Substitutions in a minibinder for a hemerythrin-like protein

The target was the hemerythrin-like domain-containing protein from Bacteria division WOR-3.

Target sequence: MGRSSKQVQELIDHLHSEHNELQQALAGVRPRSFRAGEGPARLRRVRELLRRHISRERERLYPPLEAAARENAELADRLRLLGDDLRIVSDLAEEFVNKYTAKETAESLALGNARLIEFATDHGALLTILRIRLRREEEQLFPLYSALIRN

Starting binder sequence: MSRRRRGLSEAEREALEREEEEEEEDLRAAMAYQRLLAELAKRFKSKDENGEPFTEEELEEIFDIMDKIHDVVVKR

Structure prediction before any mutation:
């Protein structure tokens, strides 16, 4: 009885930790990072953290929820919306990383010659969407999983 | 389904209040962030798009605004 509750809490705690790490890693990618020669490496770390987080959710959270959703249309609709949001954030993050790890773009940011406002705009948009999406997971997805497993 | 349903238990009511506080913090952070982005764009976007190089003083201002954006997002 307590075995399942302990495993659930450990997973949820880990997912919260991944949310914090991801937000901090993305926020830490600044024009100054490019001037220090660290911009592309920090962006690749953001990509890795995001991909790992998404894989963990797809491997550990979604399967039991999707099974339950076969008998619960409201749950199925909620999972679809959450999954669509995740796909959108993932696509935006990949595009952002591709754009600013490109050699010419990273060099422009490192020199401070151009693209600073473009970077700030793209970076800020991604930060905002990520924060909203991760909060939605914490408020909606994680409690759904916890409630289901306790069944 | 509305979170404002009548008849909530004390635990449910406390969880709803915590959620509302977190949503208010998120909105405040988003508004502060949008204000900083708007300031950045208003002052510097035209020059950046025209390819005119920024002065050292302008670069420091841009970097300072970006550091404030980081503080808004990370610190909540």
């Amino acid at each position: 009885m307590g075995r399942s509750s302990k495993q659930v809490q450990e997973l949820i705690d880990h997912l919260h930790s991944e949310h914090n790490e991801l937000q901090q890693a993305l926020a830490g990618v600044r024009p100054r990072s490019f001037r220090a020669g660290e911009g592309p490496a920090r962006l690749r770390r953001v990509r890795e953290l995001l991909r790992r987080h998404i894989s963990r959710e797809r491997e550990r959270l979604y399967p039991p929820l999707e099974a339950a959703a076969r008998e619960n249309a409201e749950l199925a609709d909620r999972l679809r919306l959450l999954g669509d949001d995740l796909r959108i954030v993932s696509d935006l993050a990949e595009e952002f990383v591709n754009k600013y790890t490109a050699k010419e773009t990273a060099e422009s940011l490192a020199l401070g010659n151009a693209r600073l406002i473009e970077f700030a705009t793209d970076h800020g948009a991604l930060l905002t969407i990520l924060r909203i999406r991760l909060r939605r997971e914490e408020e909606q997805l994680f409690p759904l999983y916890s409630a289901l497993i306790r069944n | 389904m509305s979170r404002r349903r009548r008849g909530l238990s004390e635990a449910e009511r406390e969880a709803l209040e915590r959620e509302e506080e977190e949503e208010e913090e998120d909105l405040r952070a988003a508004m502060a962030y949008q204000r900083l982005l708007a300031e950045l764009a208003k002052r510097f976007k035209s020059k950046d798009e025209n390819g005119e190089p920024f002065t050292e003083e302008e670069l420091e201002e841009i970097f300072d605004i970006m550091d404030k954006i980081h503080d808004v997002v990370v610190k909540r």

All structures and binding outcomes here were computed predictions, not experimental measurements.

Round 1. Swapping binder Phe54 to Tyr gave a far stronger predicted binder, which became the working design. The starting binder had no reliable placement on the target. Now Tyr54, in the loop between the binder's helices, made a backbone-to-backbone hydrogen bond with target Gly112 and rested against target Asn113 and Ala114. That bond did not use the added hydroxyl, so the contacts only partly explained the gain.

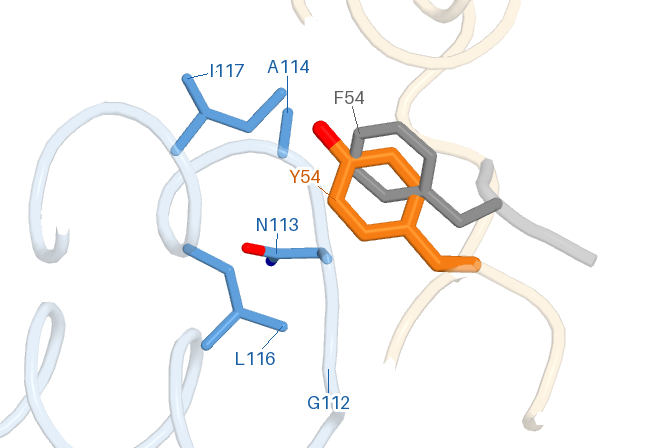
Phe54 to Tyr beside target Gly112, Asn113 and Ala114, with the old side chain gray, the new one orange and target residues blue. Here and below, any dashes link polar atoms that lie close in one sampled model; the text follows the consensus of the predictions, so the two can differ.

Round 2. For Glu22 to Gln, Asp48 to Val, Tyr54 to Ile and Phe63 to Tyr, the computed verdict was strongly detrimental, and the set was dropped. Neutral Gln22 lacked glutamate's salt bridge to target Arg135, Ile54 lost the hydrogen bond to target Gly112, and Val48 only grazed target Ala114. Tyr63 gained a hydrogen bond to target Arg35, but the binder shifted, and no single cause could be separated.

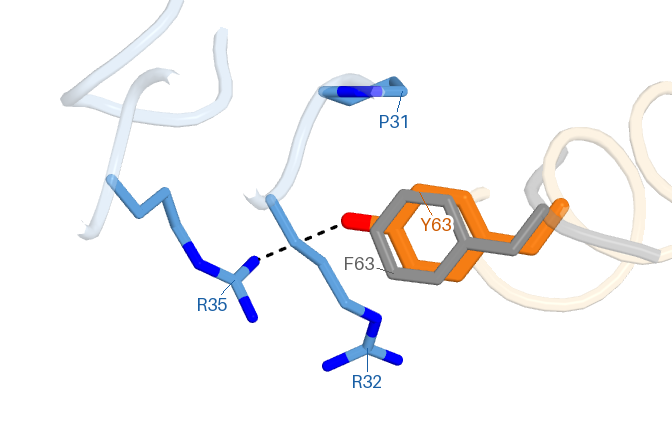
Phe63 to Tyr beside target Pro31, Arg32 and Arg35.

Round 3. When Pro53 to Lys was modeled, the complex was destabilized, so proline stayed. Both loop residues merely brushed the target, but binder Glu19 and Glu22 lost contacts farther away. Proline restricts the backbone and may have helped the loop position the helices.

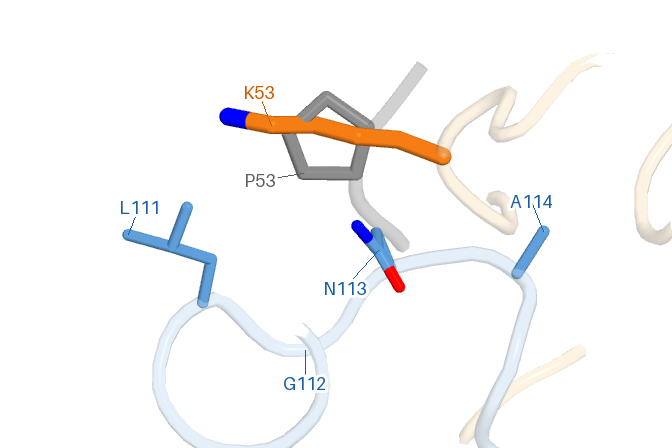
Pro53 to Lys near target Leu111, Gly112 and Asn113.

Round 4. With Glu23 to Asn, Asp48 to Glu and Met66 to Leu, the target was predicted to be held more tightly, and all three entered the working design. In the first helix, Asn23 traded a salt bridge with target Arg136 for a hydrogen bond to target Arg135, while the longer Glu48 reached target Ile117. In the second, Leu66 kept only target Pro31 among methionine's partners. The credit belonged to the set.

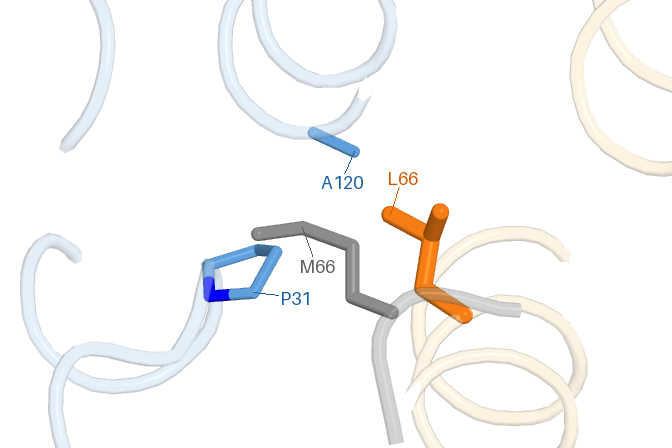
Met66 to Leu beside target Pro31 and Ala120, with the old binder overlaid on the new pose.

Round 5. Against the working design, the variant with Asn23 to Asp, Tyr33 to Gly and Tyr54 to Leu ranked about equally for predicted binding and was not kept. Asp23 formed a salt bridge with target Arg135. Gly33 gave up tyrosine's contacts with target Ala120 and Gly124, and Leu54 made no lasting contact. The new bridge may have offset these losses, but neither tyrosine was indispensable here.

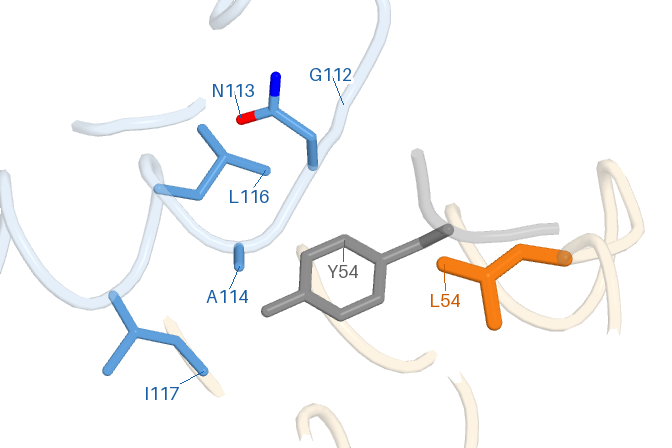
Tyr54 to Leu near target Gly112, Asn113, Ala114 and Leu116.

Round 6. Introducing Glu22 to Tyr, Leu40 to Phe, Ala41 to Ile and Pro53 to Gln left a far weaker predicted binder, which was discarded. Phe40 and Ile41 still met target Ile117, and Gln53 lay against target Asn113, but Tyr22 lost the salt bridge to target Arg135 and the pose moved. As in round 2, removing this acid accompanied a large loss, although added bulk or the missing proline could have contributed.

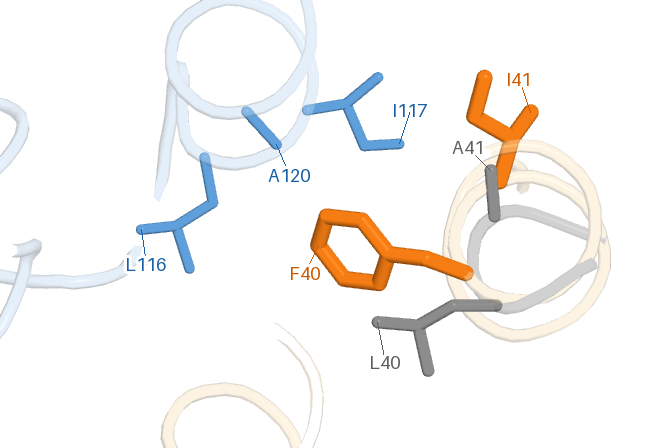
Leu40 to Phe and Ala41 to Ile beside target Leu116, Ile117 and Ala120, with the old binder overlaid.

Round 7. For Met1 to Ser, Glu48 to Asp, Phe63 to Met and Lys75 to Asn, the computed verdict was inconsequential, and the working design stood. Met63 covered the same target residues as phenylalanine (Pro31, Arg32, Arg35 and Leu116), suggesting that a flexible nonpolar chain could replace the ring. Asp48 no longer reached target Ile117, and binder positions 1 and 75 made little or no contact.

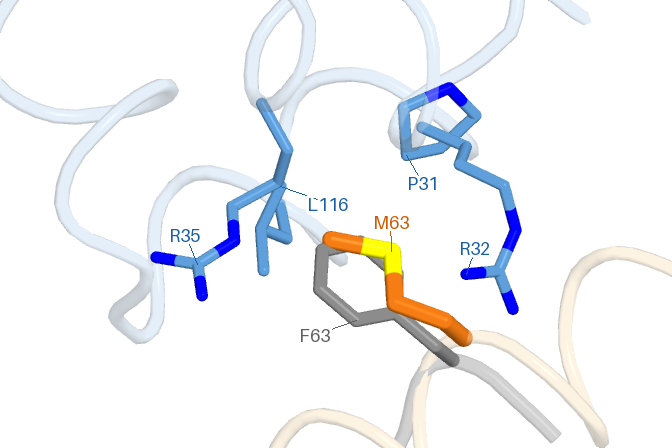
Phe63 to Met beside target Pro31, Arg32, Arg35 and Leu116.

Round 8. When Lys47 to Val was modeled, the complex was less stable, and lysine was retained. It had only skimmed target Ala114, yet with valine the binder moved and its Leu16 and Glu19 lost contacts. Valine branches close to the backbone and suits helices poorly, so it may have disturbed the end of the first helix.

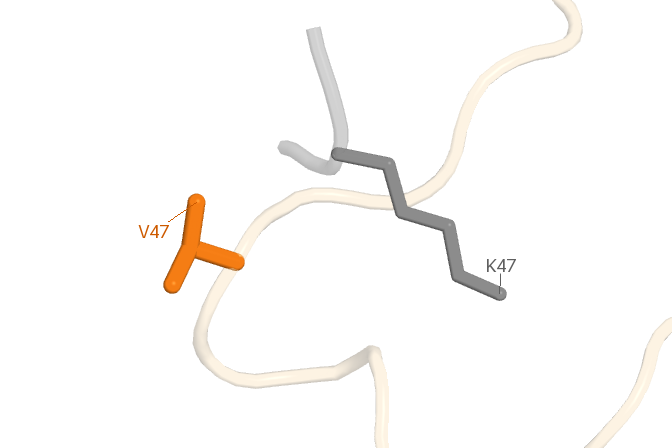
Lys47 to Val, with the old binder overlaid and no target residue close enough to draw.

Round 9. With Glu56 to Arg, the target was predicted to be held more weakly, so the substitution was rejected. Glu56, early in the second helix, had formed a salt bridge with target Arg35. Arg56 found no stable partner and the binder shifted, probably because an attraction had been replaced by like charges.

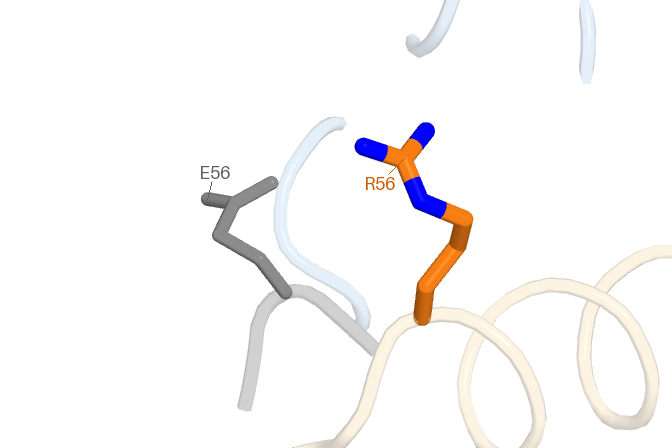
Glu56 to Arg, with the old binder overlaid and no target residue close enough to draw.

Round 10. The variant with Arg5 to Leu, Tyr33 to Leu, Ala41 to Gly and Glu48 to Asp ranked below the working design for predicted binding and was set aside. Position 5 remained peripheral, Leu33 hardly reached target Gly124, and Gly41 and Asp48 lost packing against target Ile117. Since Gly33 and Asp48 had been tolerated in other sets, suspicion fell on Gly41, which removed a methyl group and could have loosened the helix.

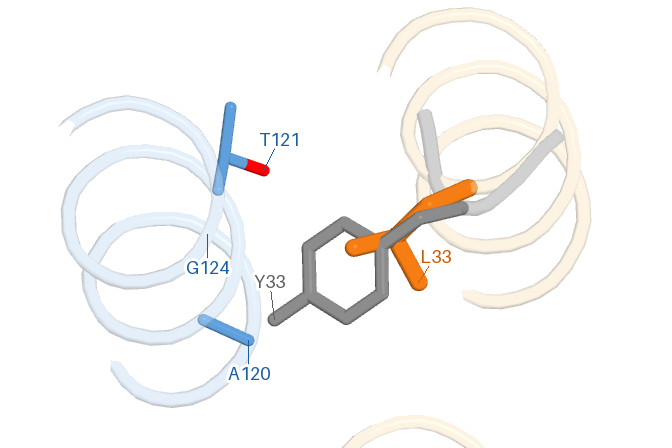
Tyr33 to Leu near target Ala120, Thr121 and Gly124.

Round 11. Swapping Arg3 to Gln, Leu16 to Met and Asp26 to Gly produced a far weaker predicted binder, and none was kept. Position 3 stayed clear of the target, and Met16 lost leucine's contact with target Gln140. Gly26 was the likeliest cause, since it removed a salt bridge to target Arg135 and put a flexible residue within a helix. Binder Glu19 also lost its salt bridge to target Arg136.

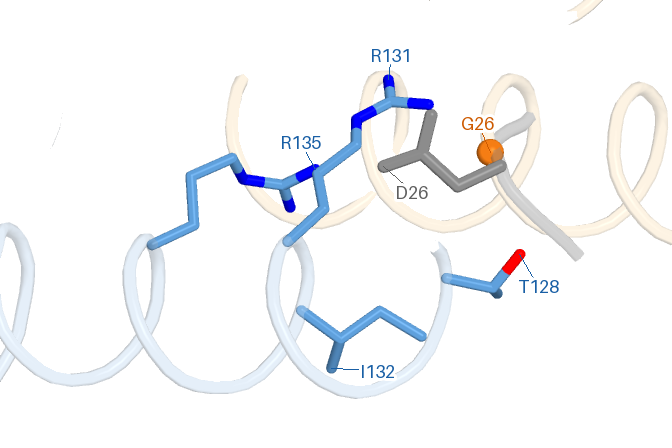
Asp26 to Gly near target Arg131, Ile132 and Arg135.

Round 12. For Glu48 to Gln, the computed effect was negligible, and glutamate stayed. Gln48 still lay against target Ala114, though no longer Ile117. Both target residues are nonpolar, which may explain why the charge mattered little.

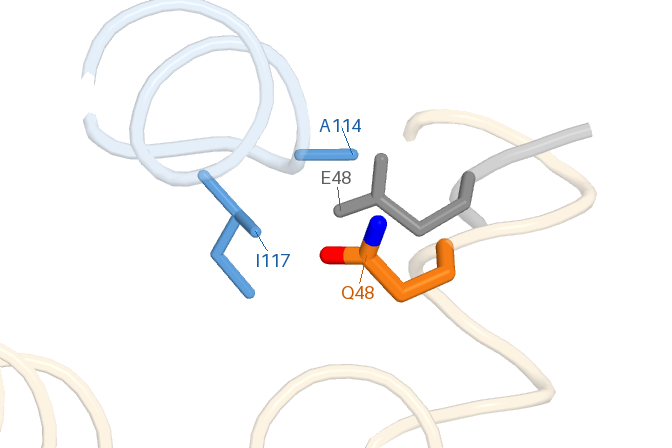
Glu48 to Gln beside target Ala114 and Ile117.

Round 13. When Met1 to Gln, Ser2 to Gln, Arg6 to Ala and Ala30 to Gln were modeled, the complex was essentially unaffected, and the working design stood. The first three lay in the binder's tail, which scarcely met the target. Gln30 rested on target Thr128 as alanine had, so its longer polar chain found no new partner.

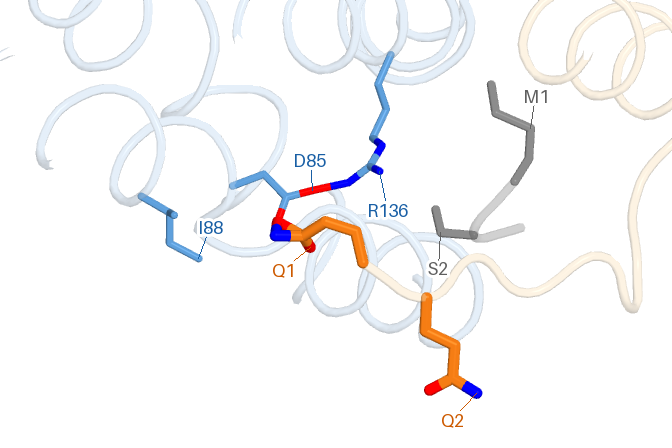
Met1 to Gln and Ser2 to Gln with target Asp85, Ile88 and Arg136, and the old binder overlaid.

Round 14. With Lys47 to Tyr, Gly51 to Val and Tyr54 to His, the predicted hold on the target was far weaker, and the set was dropped. Tyr47 and Val51 made no persistent contact. His54 hydrogen-bonded to the backbone of target Gly112 but lost target Asn113, Ala114 and Leu116, and the pose changed. Because Leu54 had been tolerated without those contacts, replacing Lys47 or the flexible loop glycine may have mattered more.

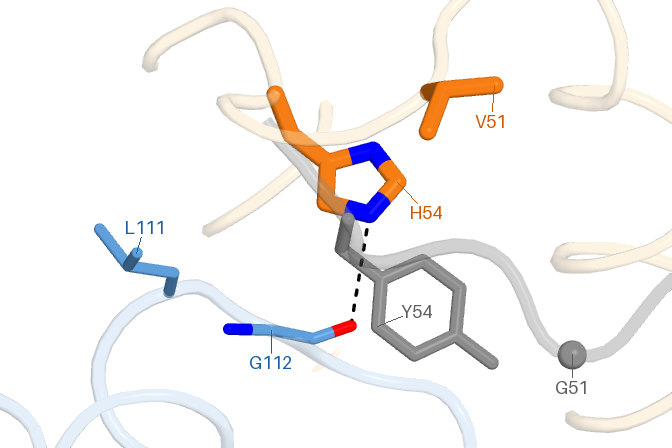
Tyr54 to His and Gly51 to Val near target Leu111 and Gly112, with the old binder overlaid.

Round 15. The Met1 to Val variant ranked level with the working design for predicted binding and was not adopted. Neither residue engaged the target, consistent with the earlier substitutions at this free end.

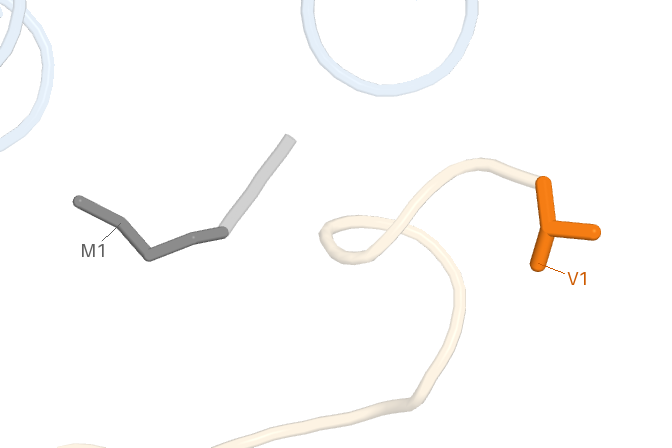
Met1 to Val, with the old binder overlaid and no target residue close enough to draw.

Round 16. Swapping Leu16 to Lys left predicted binding about the same, and leucine stayed. Lys16 lost the contact with target Gln140, which therefore seemed dispensable. This strengthened the case against Gly26 in round 11.

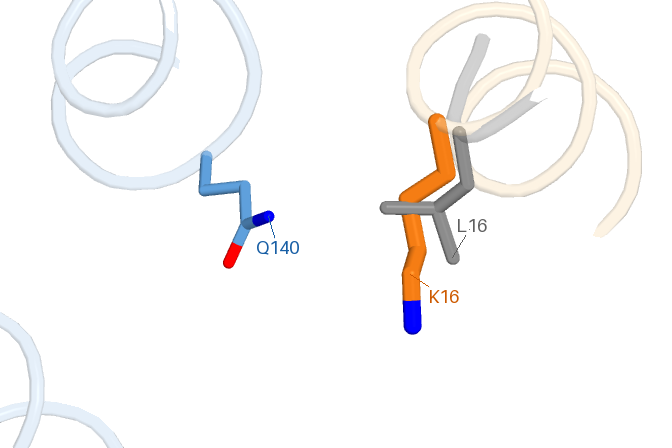
Leu16 to Lys near target Gln140.

Round 17. For Ala30 to Leu, Ile62 to Val, Phe63 to Met and Val73 to Phe, the computed verdict was beneficial, and all four were carried forward. Leu30 reached beyond target Thr128 to Gly124 and Ala125. Phe73 exchanged valine's backbone hydrogen bond to target Arg131 for packing against target Gly124 and Leu127. Val62 just brushed target Leu116, and Met63 kept most of phenylalanine's partners. Larger nonpolar groups covering the exposed surface at target Gly124 plausibly helped, though no substitution was tested alone.

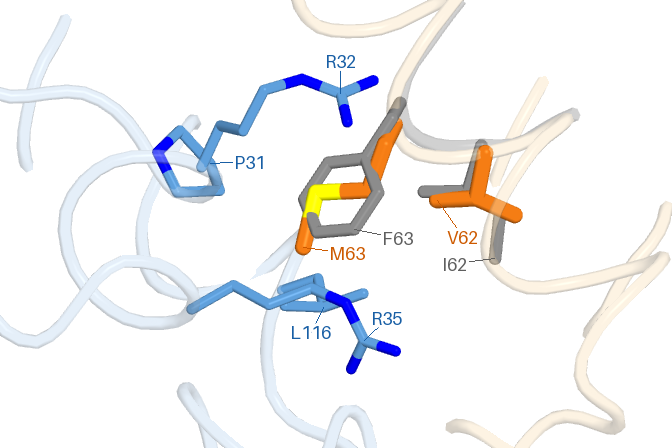
Phe63 to Met and Ile62 to Val near target Pro31, Arg32, Arg35 and Leu116.

The round 17 design was the best overall, with a confidently modeled interface and far better predicted binding than the start.

Final binder sequence: MSRRRRGLSEAEREALEREEEENEEDLRALMAYQRLLAELAKRFKSKEENGEPYTEEELEEVMDILDKIHDVFVKR

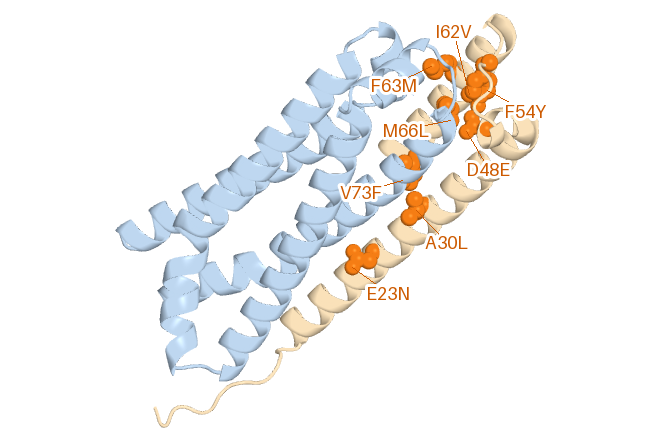
The final complex, with the target pale blue, the binder pale orange and side chains that differ from the start shown as orange spheres.

The predictions favored acidic side chains facing the target's arginines. Binder Glu22 and Asp26 paired with target Arg135, supported by a hydrogen bond from binder Asn23, and binder Glu56 paired with target Arg35. Binder Asp64, Asp67 and Asp71 met target Arg30 and Arg32, although these positions were never varied.

Between those charged regions, the predictions favored nonpolar cover: binder Leu30 and Phe73 around target Gly124, binder Leu40 and Ala41 on target Ile117, and binder Met63 and Leu66 on target Pro31 and Leu116. In the binder's loop, Tyr54 beside target Gly112 was much preferred to phenylalanine, though leucine was tolerated in one combination. Binder positions 1, 16 and 48 were more forgiving.

The predictions disfavored reversing the charge at binder position 56, and replacing binder Pro53 with lysine or Lys47 with valine, despite their slight contacts. Evidence from combined substitutions also argued against removing the acids at binder positions 22 and 26, or placing glycine at 26 or 41.